# Recognition of a CheX-like domain by a helical minibinder

An exposed phenylalanine, set in a loop of alternating greasy and polar residues, was the most distinctive feature of this binding site. It belonged to the target, a chemotaxis phosphatase CheX-like domain-containing protein from Bacillota. Proteins of the CheX family remove phosphate from the signaling protein CheY in bacterial chemotaxis. The partner was an 83-residue minibinder. Everything below, structures and binding outcomes alike, was computed from modeled complexes of the two proteins, and nothing was measured.

Target sequence: MKTEQDIKKYDVLPGHVFVAALLDSVEQMSGFVLNEVQNDPESMPDHEIIGAMVLQGENAMLLTLETNKNSAAPLVSFMTGIETEALDAELLNDGITELINMVGGSARARLEATNYKFFLSVPFTLVGEGVKIVVKKRTDCFISRLVCDEIDVMLRVYKL

Starting binder sequence: MFNASLSPSGKLYLYAEDEKITKVYLEYIKLQLKKALELNKIHKKNGVLSLDDFKDVYKDYAPEYKKIEKKLEKEEKKLKKKK

This is the structural model for those sequences.
Amino acid sequence: MKTEQDIKKYDVLPGHVFVAALLDSVEQMSGFVLNEVQNDPESMPDHEIIGAMVLQGENAMLLTLETNKNSAAPLVSFMTGIETEALDAELLNDGITELINMVGGSARARLEATNYKFFLSVPFTLVGEGVKIVVKKRTDCFISRLVCDEIDVMLRVYKL
Amino acid sequence: MFNASLSPSGKLYLYAEDEKITKVYLEYIKLQLKKALELNKIHKKNGVLSLDDFKDVYKDYAPEYKKIEKKLEKEEKKLKKKK
């Protein structure tokens, strides 16, 4: 009997590995415990920052973390030791790219022996009210929303 | 054992025990920076990035990355044989 996992195995991006890497990285770094929640477009906050990293490999991927200033501030404050009111836009952007670098590194270790093995690349940020990456096909993307109190982060993995 | 990290400001933090592995990884980082700069140019020109833009830039640089990956694997094997 085929399970839903068996049917989707061929076409499934390893998004759960990146989710686990994000959860572990945030908890180690800050003590915050994020939880996956249902993706509800009506209750989704506007994103202002996207951390992005291209994952080079045979099955190349794009990893993104989408968030806003309210979510980024406590995370970056813990990462830097700088008070939230002293964080400027550059510090927030730098912290998000450092977070995505940690997530990528953790996921790389977990995927090393698989067909999704990759090398890290230079992360960068896209910034702006309502910023997003334009996608033509709905099936090219894994999505997970992760929340804790005021923190709200969208993790995506795109097939390249 | 090999560790590397990059900061958003472009600083490179390499923690490689072997000089030859470090040099190969620097080649890899230079290509990564060229890719990131190309994506930044596209974003500044168009005001937006699409998934197709990422795919195009990846395909433009993929052969060079593959060569560097082979160099890293070769140097890692040599290092494991040293005692």

The phenylalanine was the target's F119, followed by L120, S121 and V122. Nearby, V54, L62, F124 and L126 formed a hydrophobic strand surface, and Q56 offered a polar side chain at its edge. In the starting model, the binder laid two helices across this site. Y28 of helix 1 and L72 of helix 2 met F119, while F54 of helix 2 sat against V54, L62 and F124. Each mutant below was compared with the template, meaning the best design reached so far.

## Helix 2 and the first strand

The first mutant carried Y58R. In the template, the binder's Y58, on helix 2, packed against the target's V54 and Q56. Relative to the template, Y58R seemed to disfavor complex formation in the model, and the template was kept. The model did not settle on a placement for R58, so no new contacts could be read. A likely reason is that a charged side chain replaced an aromatic one beside hydrophobic V54.

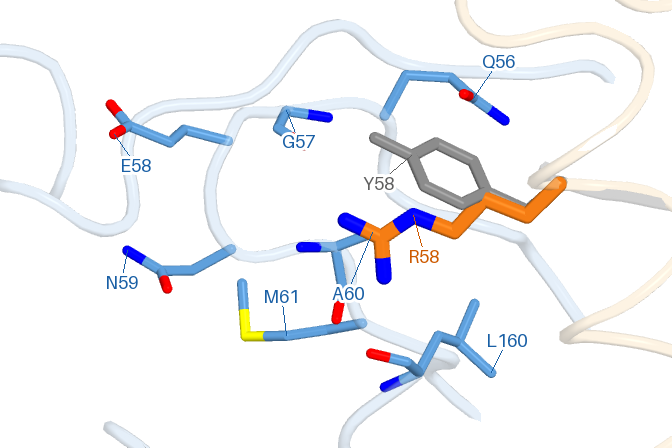
Y58R beside the target's V54-side neighbors Q56, G57 and A60, with the old side chain in gray, the new one in orange and the target's residues in blue, laid onto the earlier pose. In every panel, a dashed line is a polar contact in that particular model; the text counts only contacts that most of the models share.

The next mutant joined S5K, on the first strand, to Q32S, on helix 1. S5 had only grazed the target's N101, whereas Q32 packed against S121 and V122. The call for S5K with Q32S was that predicted binding went down, and neither edit was carried forward. Neither new side chain was placed reliably. The shorter serine probably offered less surface to the loop, but the pair could not show which edit mattered.

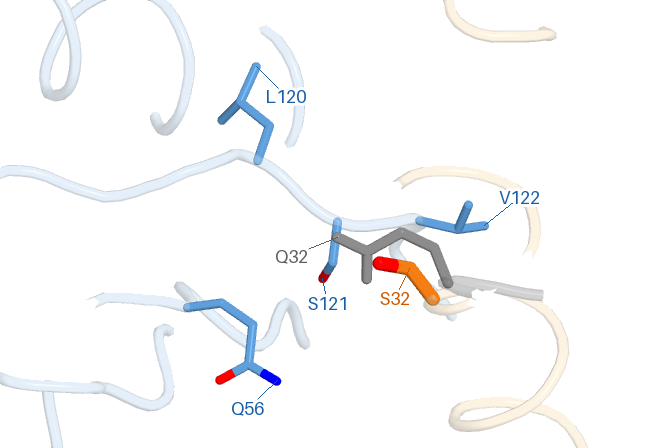
Q32S on helix 1, with the target's Q56, L120, S121 and V122.

S5K returned in another mutant, this time with E76D on helix 2. S5 still made only its slight approach to N101, and E76 had no steady target contact. It was through S5K and E76D together that the binder was modified, and its predicted affinity rose by a large margin; both edits entered the template. K5 now formed salt bridges with the target's D94 and E98 and packed on P123, while D76 paired with R108 and packed on F119. The whole pose shifted, and K35 gained a hydrogen bond to Q56. Opposite charges plausibly helped at both sites, though the separate shares of the two edits remained unknown.

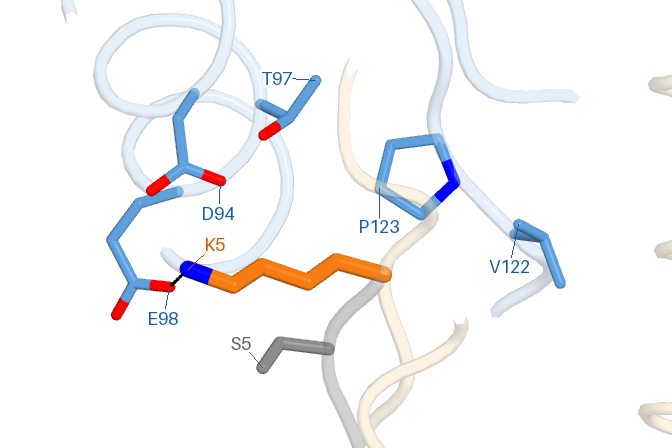
S5K near the target's D94, T97, E98 and P123, with the old binder laid onto the new pose.

## The connecting loop and the strand's outer end

This mutant combined L33M on helix 1 with L49M in the loop between the helices. L33 had barely met the target's V122. L49 packed on L126, and its backbone was hydrogen-bonded to that of V134. With L33M and L49M tried together, binding dropped sharply, per the model, so both leucines stayed. Neither methionine had a dependable position. Methionine is hydrophobic too, so polarity alone did not explain the result, and the contacts offered no firmer answer.

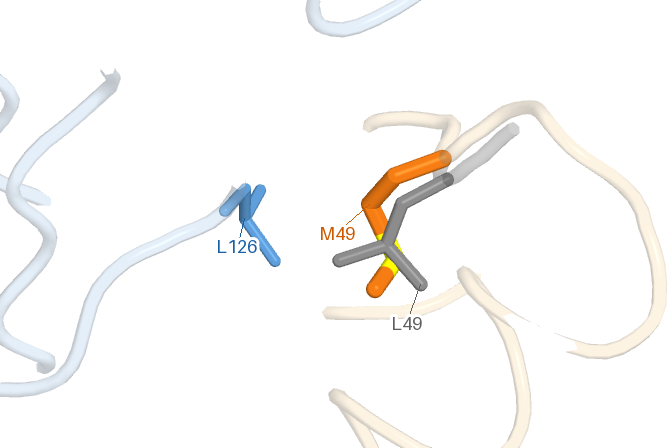
L49M in the connecting loop, with the target's L126.

N3K was an edit on its own, near the start of the first strand. N3 had brushed the target's N101 and L120 without packing firmly on either. The N3K mutant was predicted to bind more strongly, and K3 joined the template. Yet K3 itself only skimmed L120, and the one clear gain lay elsewhere, where the binder's L51 packed on V135. The contacts therefore did not explain the improvement well.

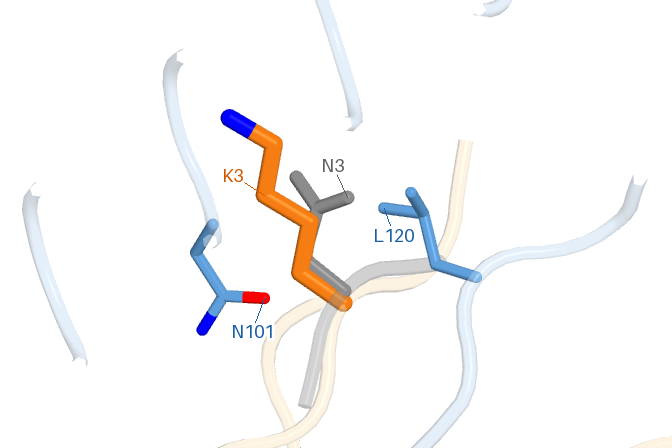
N3K on the first strand, with the target's N101 and L120.

## Helix 1 against the aromatic loop

Two helix 1 edits came next, K35L and N40I. K35 held a hydrogen bond to the target's Q56, while N40 had no steady contact. On K35L with N40I, the note was a weakened predicted affinity, and the template stood. I40 did pack on F124, but L35 merely approached V54, and the bond to Q56 was gone. F54 also lost its packing on V54, and D76 its packing on F119. Leucine's inability to hydrogen-bond through its side chain may have contributed, although the edits were not separated.

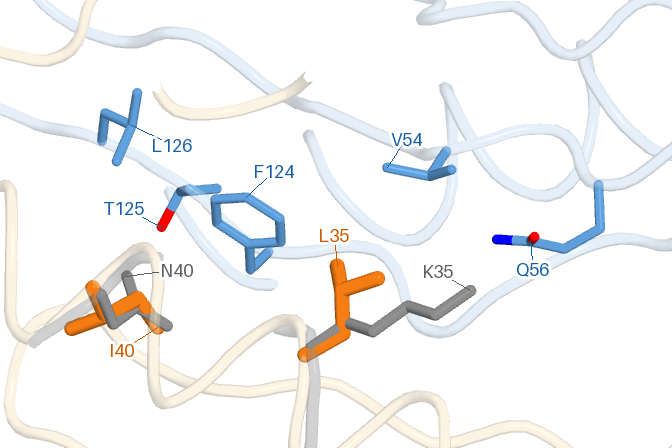
K35L and N40I on helix 1, with the target's V54, Q56, F124 and L126.

The following mutant paired S9Y, in a loop near the first strand, with Y28F. S9 had only a faint contact with the target's E90. Y28 packed on Q56, F119 and L120, and its side chain hydrogen-bonded to the backbone of F119 and L120. Relative to the template, S9Y and Y28F together seemed strongly to disfavor the modeled complex, and they were set aside. F28 still packed on Q56 and F119, but lacked the hydroxyl and its hydrogen bonds. That loss is a plausible cause, while Y9 gained only loose approaches to A89, E90 and N93.

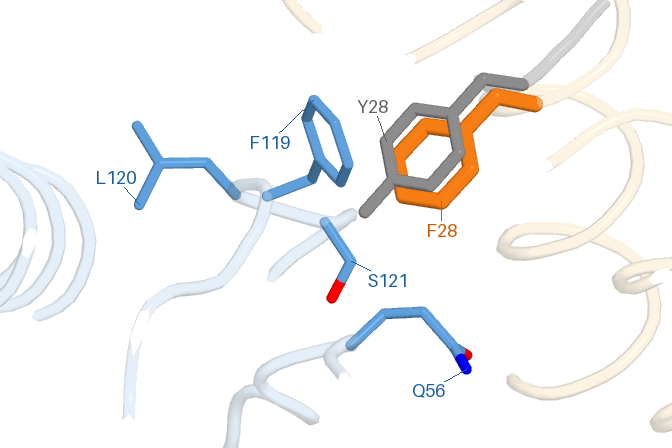
Y28F on helix 1, with the target's Q56, F119, L120 and S121.

P8T and L72K were then made together. P8, in a loop after the first strand, packed on the target's N93, and L72, on helix 2, packed on F119. The call for P8T with L72K was predicted binding far down, leaving P8 and L72 in place. Neither replacement had a trustworthy pose. A charged lysine was probably a poor substitute for leucine against an aromatic ring, but the pair left the contribution of P8T open.

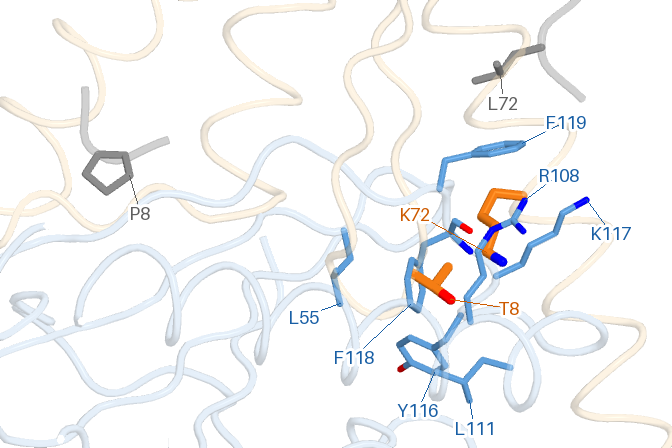
P8T and L72K laid onto the earlier pose, with the target's R108, K117 and F119 among the residues drawn.

## The glutamine and its neighbors

Another mutant touched helix 2 twice, with Y65N and L72I. Y65 packed on the target's Q56, and L72 on F119. It was through Y65N and L72I that the binder was modified, and its predicted affinity fell, so the template did not change. N65 hydrogen-bonded to Q56, and I72 kept its packing on F119. Elsewhere, K5 lost its salt bridge with D94, and Y28 lost its bond to the backbone of F119. Asparagine's smaller, non-aromatic side chain may have been a poor exchange for tyrosine, even with the new hydrogen bond.

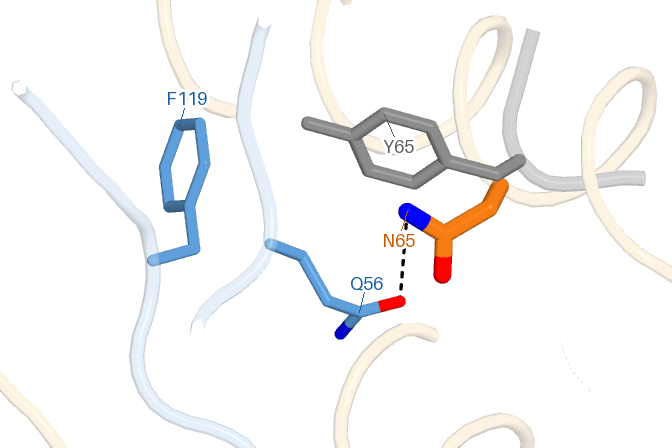
Y65N on helix 2, with the target's Q56 and F119.

L6M, on the first strand, was combined with E73K on helix 2. L6 made light contact with the target's V122, P123 and F124, and E73 packed on F119. With L6M and E73K tried together, binding dropped, per the model, and neither was adopted. M6 kept only its light touches on V122 and P123, and K73 had no steady contact. M1 gained packing on G105 and L120, but lost it on R108. Reversing the charge at position 73, on a side of the site that also held the target's basic K117 and R108, may have been unfavorable.

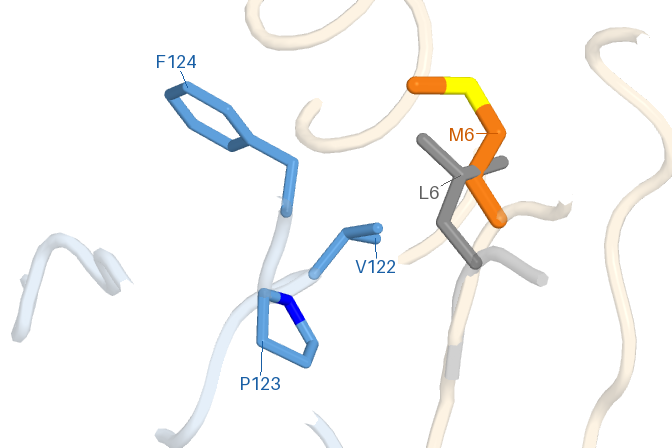
L6M on the first strand, with the target's V122, P123 and F124.

Q32L and Y58M changed one residue on each helix. Q32 hydrogen-bonded to the target's Q56 and packed on S121. Y58 packed on Q56 and A60, and its side chain hydrogen-bonded to Q56 and to the backbone of G57. The mutant with Q32L and Y58M was predicted to bind much less strongly, and the template remained. The model gave neither new side chain a secure position. Both replacements were hydrophobic and could not renew those side-chain hydrogen bonds, which probably mattered, though the two losses could not be weighed separately.

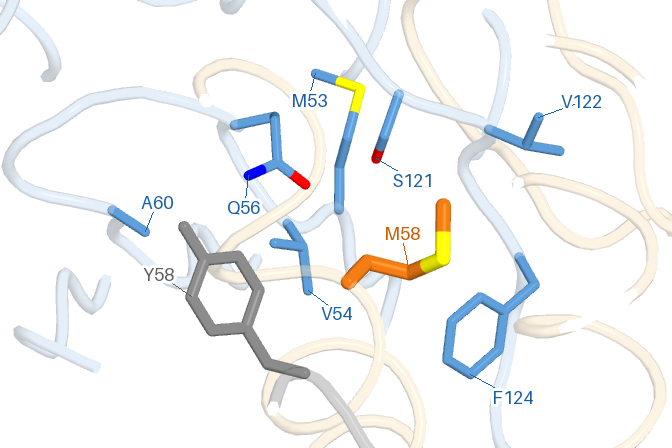
Y58M laid onto the earlier pose, with the target's V54, Q56, A60 and S121 among the residues drawn.

H43M, near the end of helix 1, was joined to Y65M on helix 2. H43 packed on the target's L126, and Y65 on Q56. On H43M with Y65M, the note was a greatly weakened predicted affinity, and both original residues stayed. M43 had no steady contact, while M65 still packed on Q56. F54 lost V54, and K80 lost its packing on E112. The missing contact at L126 may have contributed, but this pair alone could not prove it.

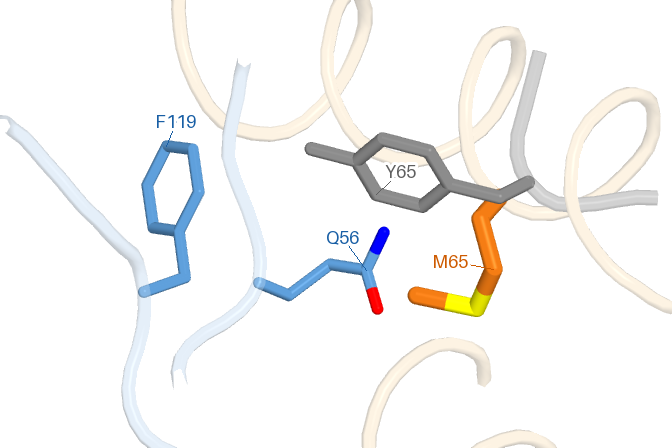
Y65M, from the mutant that also carried H43M, with the target's Q56 and F119.

The next pair was Y28W, on helix 1, and Y65L, on helix 2. As before, Y28 packed on the target's Q56, F119 and L120 and hydrogen-bonded to the loop's backbone, while Y65 packed on Q56. Relative to the template, Y28W and Y65L together seemed to disfavor the modeled complex by a wide margin, and neither was kept. W28 only grazed F119 and L120, and L65 only grazed Q56. The bulkier tryptophan, without tyrosine's hydroxyl, probably suited the loop poorly, but Y65L was not ruled out as a cause.

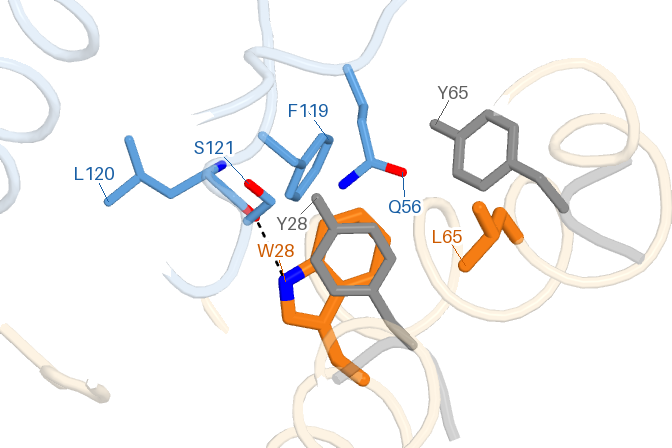
Y28W and Y65L, with the target's Q56, F119, L120 and S121.

Y65M was also examined alone. The template's Y65 packed on the target's Q56. The call for Y65M was predicted binding down, so the tyrosine stayed. M65 again packed on Q56, and E69 gained a hydrogen bond to the same residue, but F54 lost V54 and K80 lost E112. The local contact hardly explained the decline. Losing the aromatic ring is a reasonable suspect, since asparagine and leucine had also appeared here in weaker pairs.

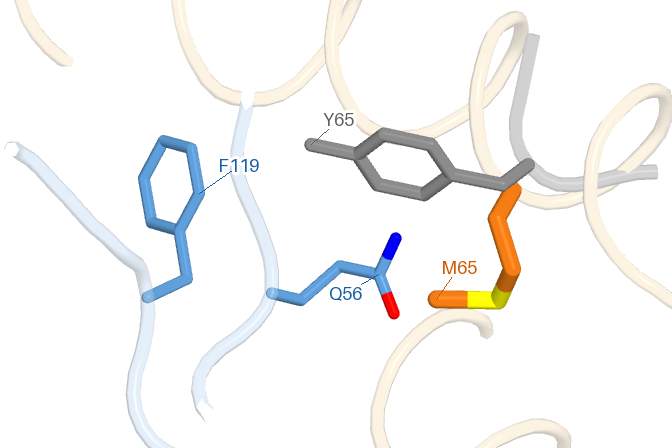
Y65M as a single edit, with the target's Q56 and F119.

## The basic rim and the polar loop

L33A, on helix 1, was combined with S50E in the connecting loop. L33 barely reached the target's V122, and S50 packed on V134. It was through L33A and S50E that the binder was modified, and its predicted affinity rose; both became part of the template. E50 kept V134, added packing on K136 and formed a salt bridge with it. A33 stayed as close to V122 as the leucine had been, and L6 gained packing on F124. The new pairing of opposite charges was the clearest candidate for the gain, although L33A was not tested separately.

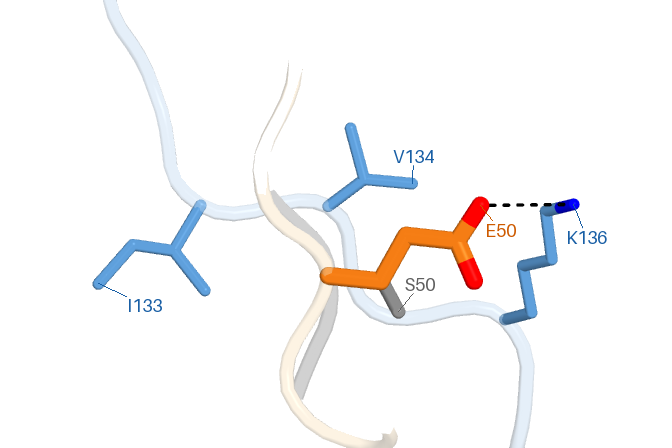
S50E in the connecting loop, with the target's I133, V134 and K136.

Q32S was then made as a single edit on helix 1. Q32 hydrogen-bonded to the target's Q56 and S121 and packed on S121. With Q32S tried, binding dropped, per the model, and Q32 was retained. S32 packed on S121 and V122, and its side chain hydrogen-bonded to the backbone of V122, but its link to Q56 vanished, as did K35's. The shorter serine probably could not replace glutamine's reach to Q56.

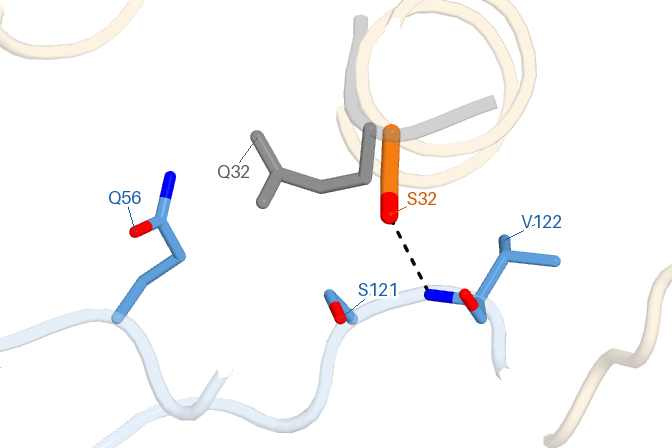
Q32S as a single edit, with the target's Q56, S121 and V122.

The best design overall was thus the template carrying N3K, S5K, L33A, S50E and E76D, predicted to bind far more strongly than the starting binder.

Final binder sequence: MFKAKLSPSGKLYLYAEDEKITKVYLEYIKLQAKKALELNKIHKKNGVLELDDFKDVYKDYAPEYKKIEKKLEKEDKKLKKKK

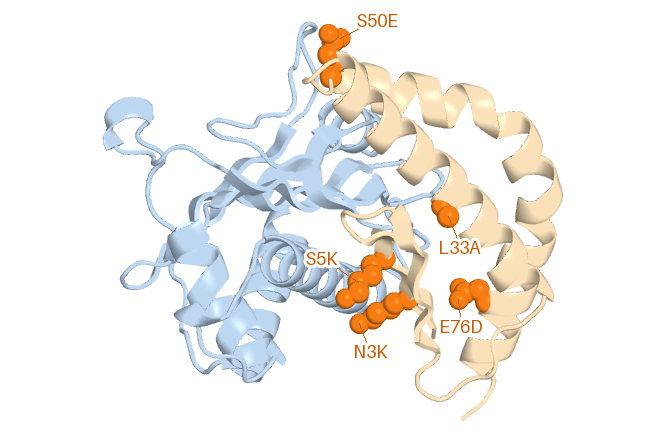
The whole final complex, with the target in pale blue, the binder in pale orange and the side chains changed from the start as orange spheres.

## What this target wants from a binder

The predictions favored a hydrophobic core framed by well-placed polar and charged groups. F54 filled the center, packing on the target's A52, V54, L62, F124 and I133, with L39, L49 and L51 around it. Of these four, only L49 was edited, and its change to methionine came within a much weaker pair.

Around F119, the predictions favored tyrosine at position 28, where an aromatic ring and a hydroxyl worked together. Phenylalanine and tryptophan both appeared in much weaker pairs. Leucine at 72 suited the same phenylalanine, and lysine there was best avoided, with the caution that it was tested only beside P8T.

Near Q56, tyrosine was favored at 58 and 65. Single edits to arginine at 58 and methionine at 65 were both unfavorable. Glutamine at 32 was favored over serine, also on the evidence of a single edit, and leucine there fared badly in a pair. Lysine at 35 supplied another hydrogen bond to Q56, but its replacement was never isolated.

At the rim, charge had to match the partner. Lysine at 5 faced the target's D94, aspartate at 76 faced R108, and glutamate at 50 faced K136. All three arrived in favorable pairs, so their individual worth remained uncertain, and S5K did not rescue the pair containing Q32S. Lysine at 3 was favored on its own, for reasons the contacts left unclear. The predictions thus advised adding complementary charge at the edges while sparing the tyrosines, the glutamine and the hydrophobic center.